The target was bacterial small ribosomal subunit protein bS18: MKEFYPRKKKICQMCAGKSVDYKDVPIITKYINDKGKILPRRMTGACALHQRHIAREVKRARFMGLIPFVK

The starting binder was an antibody Fv: VH: QVELVQSGAEVKKPGESLKISCKGSGYTFTDYFVGWVRQAPGKGLEWMGIIDPDLPLIRYSPSFQGQVTISADKSISTAYLQWSSLKASDTAMYYCARVTMESVQYDLDYWGQGTLVTVSS VL: DIALTQPASVSGSPGQSITISCTGTSSVNLRYVYVSWYQQHPGKAPKLMIYEDDDRPSGVSNRFSGSKSGNTASLTISGLQAEDEADYYCSSINSKLLTQVFGGGTKLTVL

Modelled complex:
């Protein structure tokens, strides 16, 4: 039996069933940096589809005044 | 291949109603907000408002609140801008545009060709 | 009411660098929001050239660069070409109203 491969690449947490919703500010803020920009896919690990979902939820949170644009 | 195609030019009289359309193709329409921008002849750009067609959520510029209605029909990937009673001062070019996902604000990456609305007696 | 102040016009010669300014008003403080820039040729829809102060969309020439210092944003066009002759608009957000705004626009003439 071969050794277990190390986990080198991120998996898309949302493909694995994680929910990202603009109303959940603690979760949403994990996807933005200290300048208020959305983290790139290499840092989120999200697939292209779910990266667009993250961006949309961040825009909704800002639309609703739940997070600032720039700190 | 992202494209926003707007309805054709309109010539109207004051007091008439109007609904102009903006059909998105080449992308998943409900993933993106749509903005509306007015440009009066020889004048600058004016932000009118924005719609998230999936929920929907709608926000108007204060200058346009109560003056127009922004709406969408996501089943046909189409956003609308509507007047119940046109005025001569509504004469302008009207653009729809898609809000980019590359920006954290509401920047507009793909624009329709514009709909010229002329209101005259 | 114009929320962002731009010069009405600027001019330059081919090959030069020019800068267009955009200054926040009392209703929009650019220290706390991002600025974007749009180019519009006569008779055509605007094109997004810069977003988030200094980022370029894919397909926009690196001759276009953005910057911001305090309450003033700048668009710089290096290696000016005849095709750059257009109107340029800055845009940002009124963070209290959560509404987008445009500057009054700047006509660039290439001499």
């Amino acid at each position: 039996m071969k050794e277990f491969y190390p986990r080198k690449k991120k998996i898309c947490q949302m493909c694995a069933g994680k929910s990202v919703d603009y109303k959940d500010v603690p979760i949403i803020t994990k996807y933005i940096n200290d300048k208020g920009k959305i983290l790139p896919r290499r840092m989120t690990g999200a697939c292209a589809l779910h990266q667009r979902h993250i961006a949309r939820e961040v825009k909704r949170a800002r639309f609703m005044g739940l997070i600032p644009f720039v700190k | 291949q992202v494209e926003l195609v707007q309805s054709g030019a309109e010539v109207k009289k004051p007091g008439e109603s109007l609904k102009i359309s903006c059909k998105g193709s080449g992308y998943t329409f409900t993933d993106y907000f749509v903005g509306w921008v007015r440009q009066a002849p020889g004048k600058g750009l004016e932000w009118m408002g924005i719609i998230d067609p999936d929920l929907p959520l709608i926000r108007y510029s204060p200058s346009f609140q109560g003056q127009v209605t922004i709406s969408a029909d996501k089943s046909i990937s189409t956003a609308y801008l509507q007047w119940s009673s046109l005025k001569a001062s509504d004469t302008a070019m009207y653009y729809c545009a898609r809000v980019t996902m590359e920006s954290v604000q509401y920047d507009l990456d793909y624009w329709g060709q514009g709909t010229l609305v002329t209101v005259s007696s | 009411d114009i929320a962002l102040t731009q010069p009405a016009s600027v001019s330059g010669s081919p090959g030069q660098s020019i800068t267009i300014s955009c200054t926040g008003t009392s209703s929009v403080n650019l220290r706390y929001v991002y600025v974007s820039w749009y180019q519009q040729h006569p008779g055509k829809a605007p094109k997004l050239m810069i977003y988030e102060d200094d980022d370029r969309p894919s397909g926009v020439s690196n001759r276009f660069s953005g910057s911001k210092s305090g309450n003033t944003a700048s668009l710089t066009i290096s290696g000016l070409q005849a095709e750059d002759e257009a109107d340029y608009y800055c845009s940002s957000i009124n963070s209290k109203l959560l509404t987008q705004v445009f500057g009054g626009g700047t006509k660039l003439t290439v001499l």

The site comprised a helical stretch from R52 to M64 and loops around K37 and F69. Acidic binder residues faced its basic side chains, the CDR-H3 backbone hydrogen-bonded to K59, and hydrophobic residues covered F63 and F69. Heavy- and light-chain residues are prefixed H: and L: and numbered sequentially along each chain; target residues have no prefix. All structures and binding outcomes were predicted, not measured. Each design was built on the best so far, called the template.

## Design 1

In H:Y32->F/H:L55->F/H:M101->V/L:Y32->W, the leucine had contacted R60 and the methionine A55, R56 and K59, while H:Y32 and L:Y32 had grazed R52 and V70, respectively. Weaker binding was computed. No reliable pose emerged, leaving the cause unresolved.

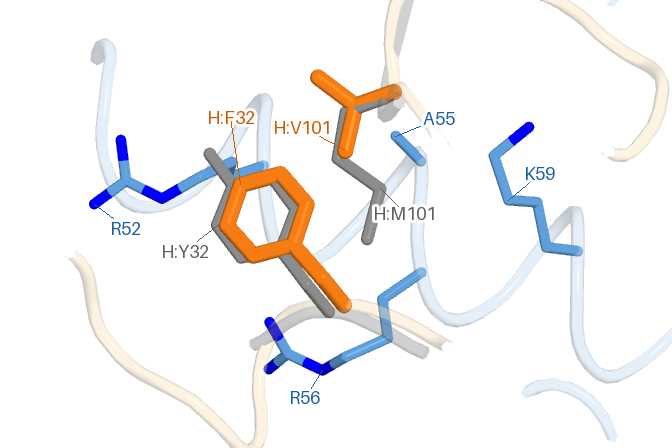
H:M101->V/H:Y32->F near R52, A55, R56 and K59, with old side chains gray, new ones orange and target residues blue. In every panel, a dashed line is a polar contact in that particular model; the text counts only contacts that most of the models share.

## Design 2

H:F33->L/H:L57->I/H:V104->W/H:Y106->L replaced residues that together covered K37, K59, R60, R62 to M64 and F69. Predicted binding was far worse than the template's. The complex could not be modelled confidently; reshaping so much hydrophobic surface may have spoiled the fit.

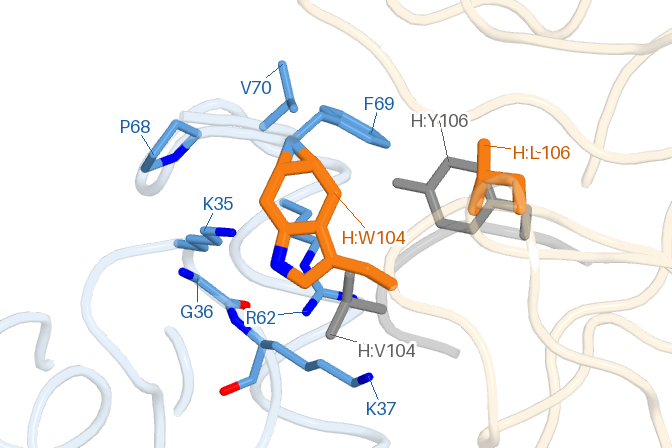
H:V104->W/H:Y106->L near K37, R62 and F69.

## Design 3

H:M101->F replaced the methionine lying against A55, R56 and K59. Predicted affinity stayed near the template's baseline. The ring contacted only A55, suggesting that the wider reach of methionine was dispensable in this background. The substitution was not kept.

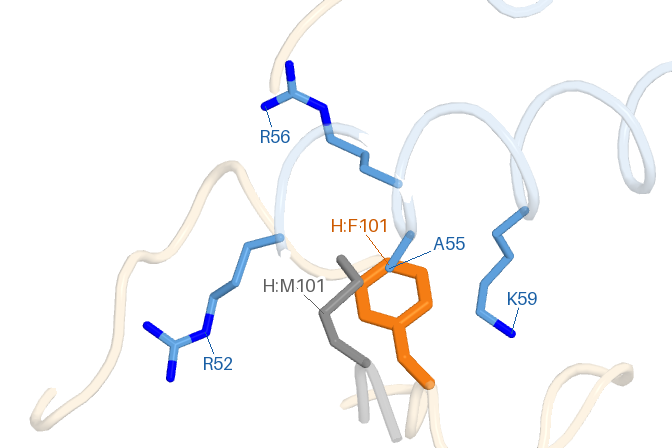
H:M101->F beside A55, R56 and K59.

## Design 4

H:D31->T/H:F33->P/L:Y34->L/L:E52->Y altered the acids paired with R52, R56 and K37, and rings contacting K59, R60, K35, K37 and V70. This left the Fv a much weaker predicted binder. No dependable pose was found, plausibly reflecting lost charge complementarity and aromatic packing.

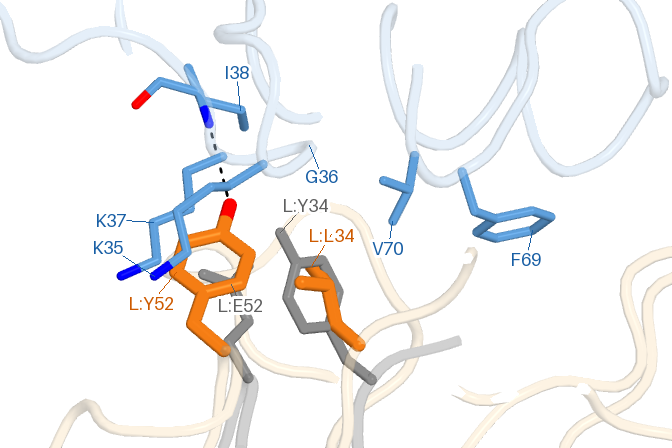
L:Y34->L/L:E52->Y near K35, K37 and V70.

## Design 5

L:L98->R replaced a CDR-L3 leucine resting on F69. Carrying it, the modelled complex appeared far more stable, and it became the template. Arginine retained F69, reached G65 and hydrogen-bonded to the F63 backbone. Its long stem probably preserved the packing while its guanidinium satisfied a carbonyl at the helix end. Elsewhere, L:Y32 and L:Y34 engaged K71 and H:F33 reached F63, although H:V104 and H:Y106 lost hydrogen bonds.

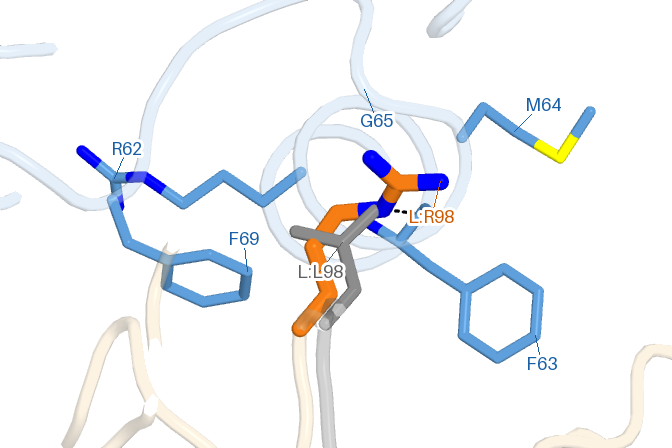
L:L98->R beside F63, G65 and F69.

## Design 6

H:F33->W enlarged the CDR-H1 ring lying on K59, R60 and F63. The computed binding was weaker. Tryptophan kept the same partners, but L:Y32, L:Y34 and L:D53 lost K71, so the larger ring may have shifted how the Fv sat.

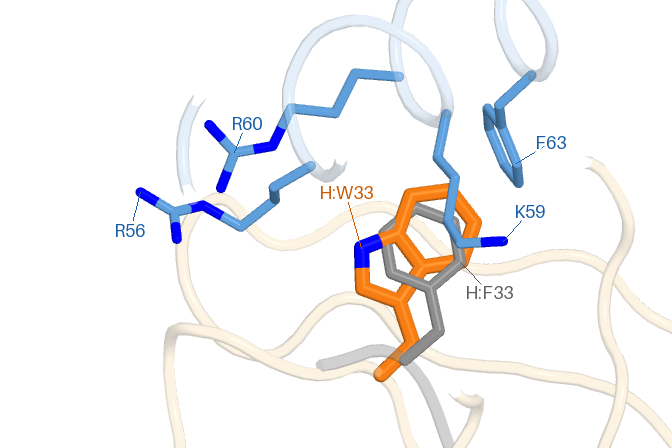
H:F33->W against K59, R60 and F63.

## Design 7

In H:L57->V/H:Q105->D/H:Y106->W/L:D54->E, the leucine had touched F63 and M64, the glutamine backbone K59, and the tyrosine F69; the aspartate had no stable partner. Predicted binding was on par with the template, which was retained. H:D105 formed a salt bridge with R62 and H:W106 spread onto K59 and F63. Losses elsewhere, including the hydrogen bond from H:R59 to F63, may have offset these gains.

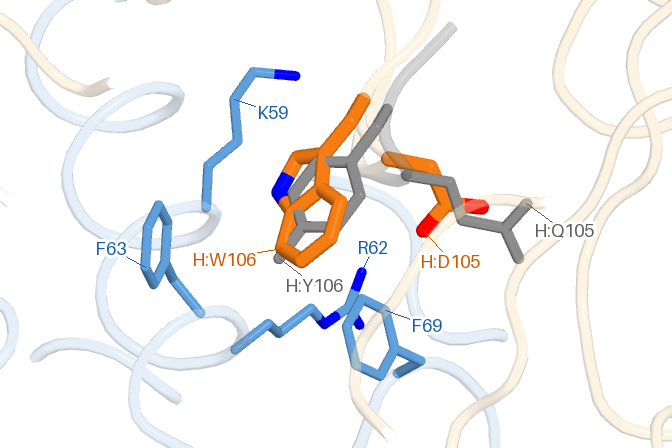
H:Y106->W/H:Q105->D near K59, R62, F63 and F69.

## Design 8

H:I50->F/H:T100->Q/H:S103->W/H:V104->Q changed an isoleucine grazing F63, the threonine and serine whose backbones bound K59, and a valine against K37 and R62. Relative to the template, predicted affinity fell. The K59 bonds survived, and H:Q104 traded the valine's packing for contact with I38 and a backbone bond to R62. H:F50 settled on F63 as H:L57 lost it and H:R59 lost its hydrogen bond, which suggested crowding there.

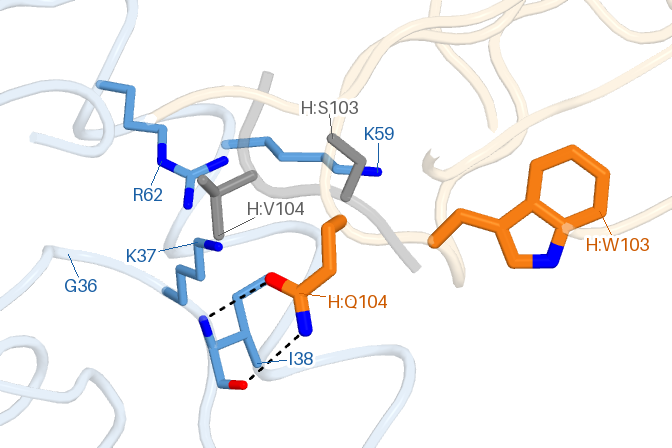
H:V104->Q/H:S103->W near K37, I38, K59 and R62.

## Design 9

L:I93->L moved the branch point of a CDR-L3 side chain touching F69. It left the Fv a weaker predicted binder. Leucine still met F69, but L:Y32 lost V70 and K71, and L:Y34 moved from K71 to V70. The shape of isoleucine may have helped position the target's tail.

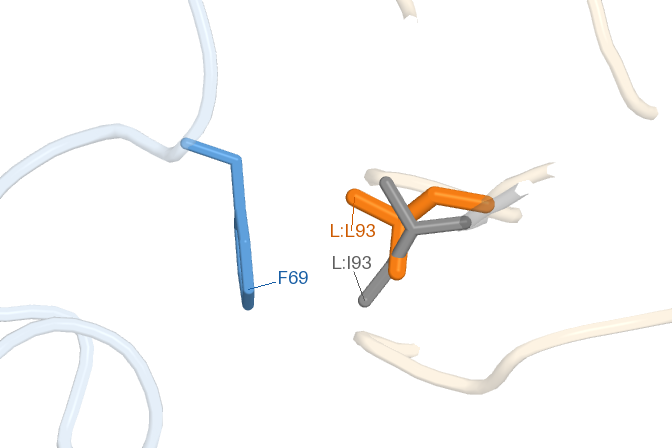
L:I93->L beside F69.

## Design 10

L:Y32->K replaced a CDR-L1 tyrosine that lay on V70 and shared a main-chain hydrogen bond with K71. With lysine, the modelled complex appeared less stable than the template. The new residue only brushed V70, and the light chain's K71 contacts disappeared, possibly for want of the ring's support.

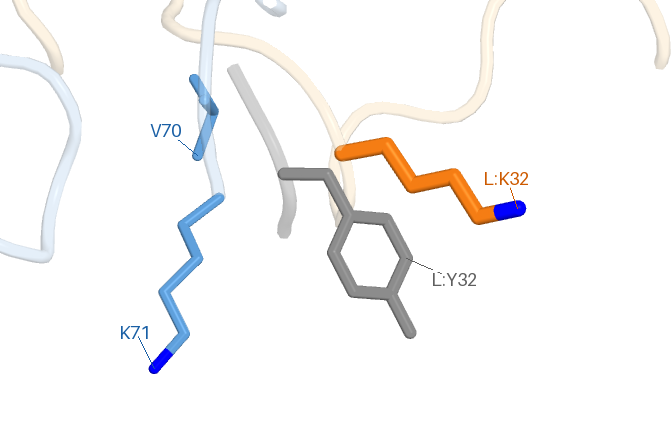
L:Y32->K near V70 and K71.

## Design 11

L:Y32->A truncated the same tyrosine at V70 and K71. Weaker binding was again computed. The contact losses matched those with lysine, pointing to the missing ring, more than added positive charge, as the likely cause.

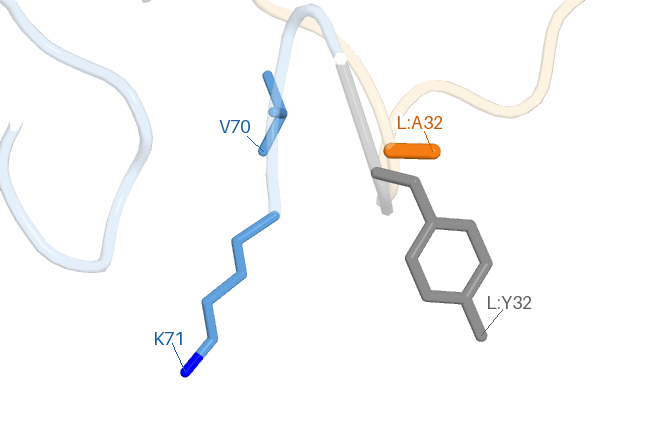
L:Y32->A near V70 and K71.

## Design 12

In H:F33->W/H:P56->S/H:T100->N/H:S103->T, the phenylalanine had covered K59, R60 and F63, the proline had no lasting contact, and the others had bound K59 through their backbones. Predicted binding was better than the template's, and this design took its place. Each position kept its partners, while H:D31 gained packing against R56, H:T30 lost its bond to R56 and H:M101 lost A55. These contacts did not explain the gain. Since H:F33->W alone had been unfavorable, at least one accompanying substitution presumably mattered.

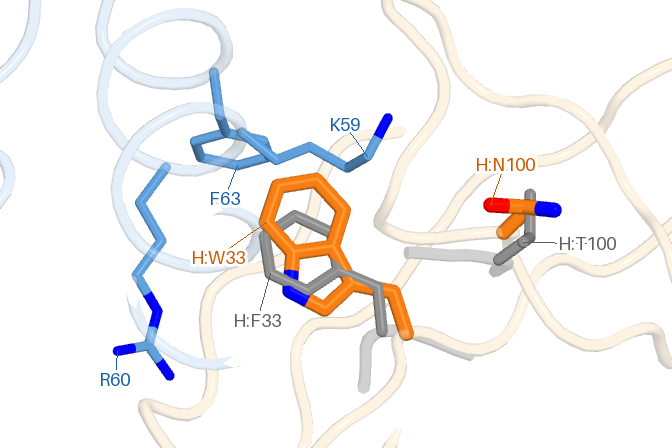
H:F33->W/H:T100->N near K59, R60 and F63.

## Design 13

L:R98->V removed the arginine contacting G65, F69 and the F63 backbone. Against the new template, it lowered predicted affinity. Valine touched F63 and F69 but lacked the hydrogen bond and the G65 contact, suggesting that hydrophobic packing alone could not replace arginine.

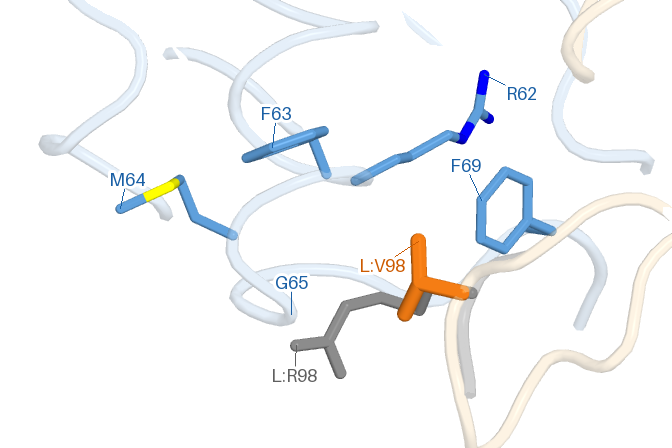
L:R98->V beside F63, G65 and F69.

## Design 14

H:R59->G/L:Y32->I/L:I93->L/L:R98->N replaced the arginines bonded to the F63 backbone, a tyrosine now only skimming V70, and the isoleucine on F69. The result was a much weaker predicted binder. L:L93 and L:N98 retained F69 and L:I32 stayed peripheral, but neither H:G59 nor L:N98 bonded to F63. That loss probably contributed, although L:I93->L had also been unfavorable alone.

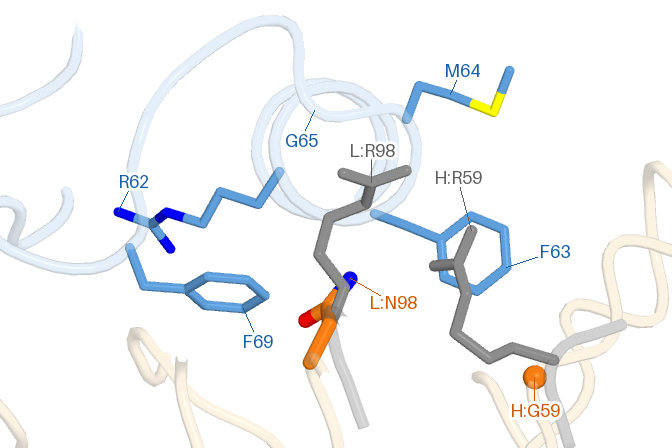
L:R98->N/H:R59->G near F63, G65 and F69.

## Design 15

In H:D52->S/H:R59->D/H:T103->S/L:D55->E, the original residues had made polar contacts with R60, F63, K59 and K37, respectively. Carrying these substitutions, the complex appeared far less stable in the prediction. No trustworthy pose was obtained. Removing an acid from R60 and placing another near the F63 carbonyl were plausible causes, though neither was isolated.

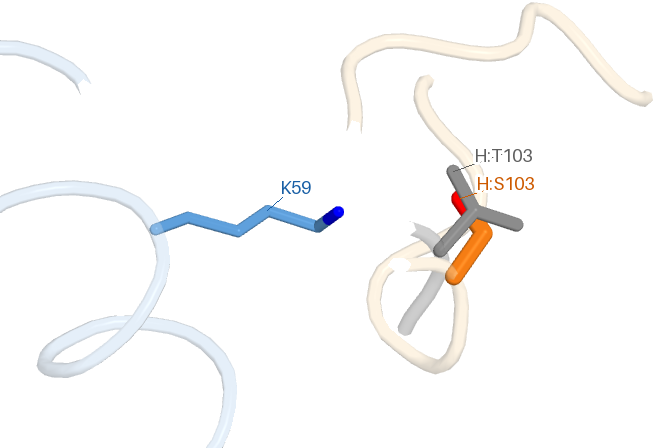
H:T103->S beside K59.

## Design 16

H:W33->F/H:V104->I/L:V33->A/L:R98->L changed the ring on K59, R60 and F63, a valine on K37, R62 and F69, another grazing V70, and the arginine bonded to F63. Much weaker binding was computed. The heavy-chain replacements kept their partners, with H:I104 adding G36, but L:L98 held only F69 and L:Y34 lost K37. Removal of the arginine was again a likely contributor.

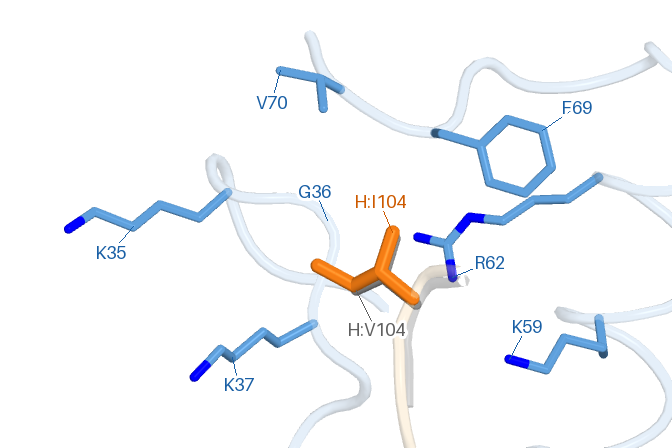
H:V104->I near G36, K37, R62 and F69.

## Design 17

In H:L55->E/H:T103->D/H:V104->F/H:Y106->D, the leucine had touched R60, the threonine backbone K59, the valine K37, R62 and F69, and the tyrosine F69. Predicted affinity fell far below the template's. H:F104 spread onto G36 and V70, and H:D106 exchanged F69 for a salt bridge with K59, while the other new acids formed none. H:N100 and L:Y34 lost hydrogen bonds, so the added charge and bulk may have disrupted more than they supplied.

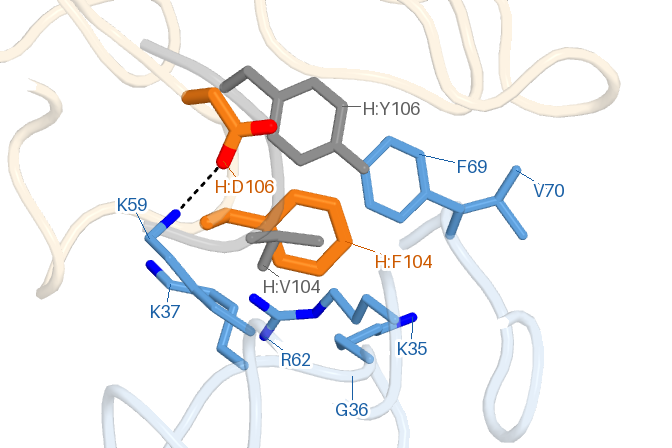
H:V104->F/H:Y106->D near K37, K59, R62 and F69.

## Design 18

H:M101->F was applied to the current template, where methionine lay against R56 and K59. It left the Fv a far weaker predicted binder. As in design 3, the ring touched only A55, so its contacts did not explain the different outcome. The intervening substitutions may have made the loop less accommodating.

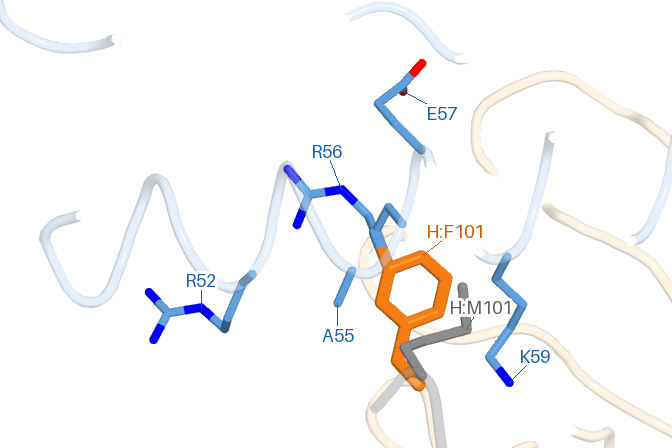
H:M101->F beside A55, R56 and K59.

## Final design

Design 12 was the best overall and was predicted to bind far better than the starting Fv. It carried H:F33->W/H:P56->S/H:T100->N/H:S103->T/L:L98->R.

Its sequence was: VH: QVELVQSGAEVKKPGESLKISCKGSGYTFTDYWVGWVRQAPGKGLEWMGIIDPDLSLIRYSPSFQGQVTISADKSISTAYLQWSSLKASDTAMYYCARVNMETVQYDLDYWGQGTLVTVSS VL: DIALTQPASVSGSPGQSITISCTGTSSVNLRYVYVSWYQQHPGKAPKLMIYEDDDRPSGVSNRFSGSKSGNTASLTISGLQAEDEADYYCSSINSKLRTQVFGGGTKLTVL

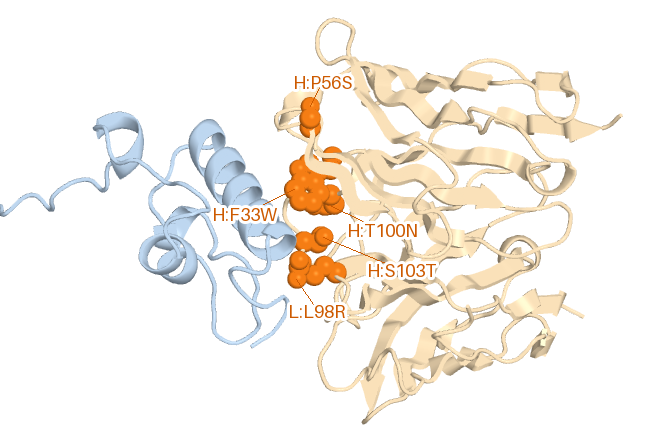
The final complex, with the target pale blue, the binder pale orange and side chains differing from the start as orange spheres.

The predictions most clearly favored a long hydrogen-bond donor at L:98, where arginine joined H:R59 on the F63 backbone and outperformed leucine and valine. The preferred interface also retained acids facing R56 (H:D31), R60 (H:D52, H:D54) and K37 (L:E52, L:D55), with the CDR-H3 backbone holding K59. Hydrophobic side chains covered F63 (H:W33, H:I50, H:L57) and F69 (H:V104, H:Y106, L:I93), and L:Y34 spanned K35, K37 and V70, although most of these positions were not tested singly.

The models further favored tyrosine at L:32, isoleucine at L:93 and, in the final background, flexible methionine at H:101. Tryptophan at H:33 was favored only alongside its companion substitutions. The predictions argued against removing the donors to F63, and against combinations that stripped existing salt bridges, enlarged H:104 or traded aromatic packing for extra negative charge.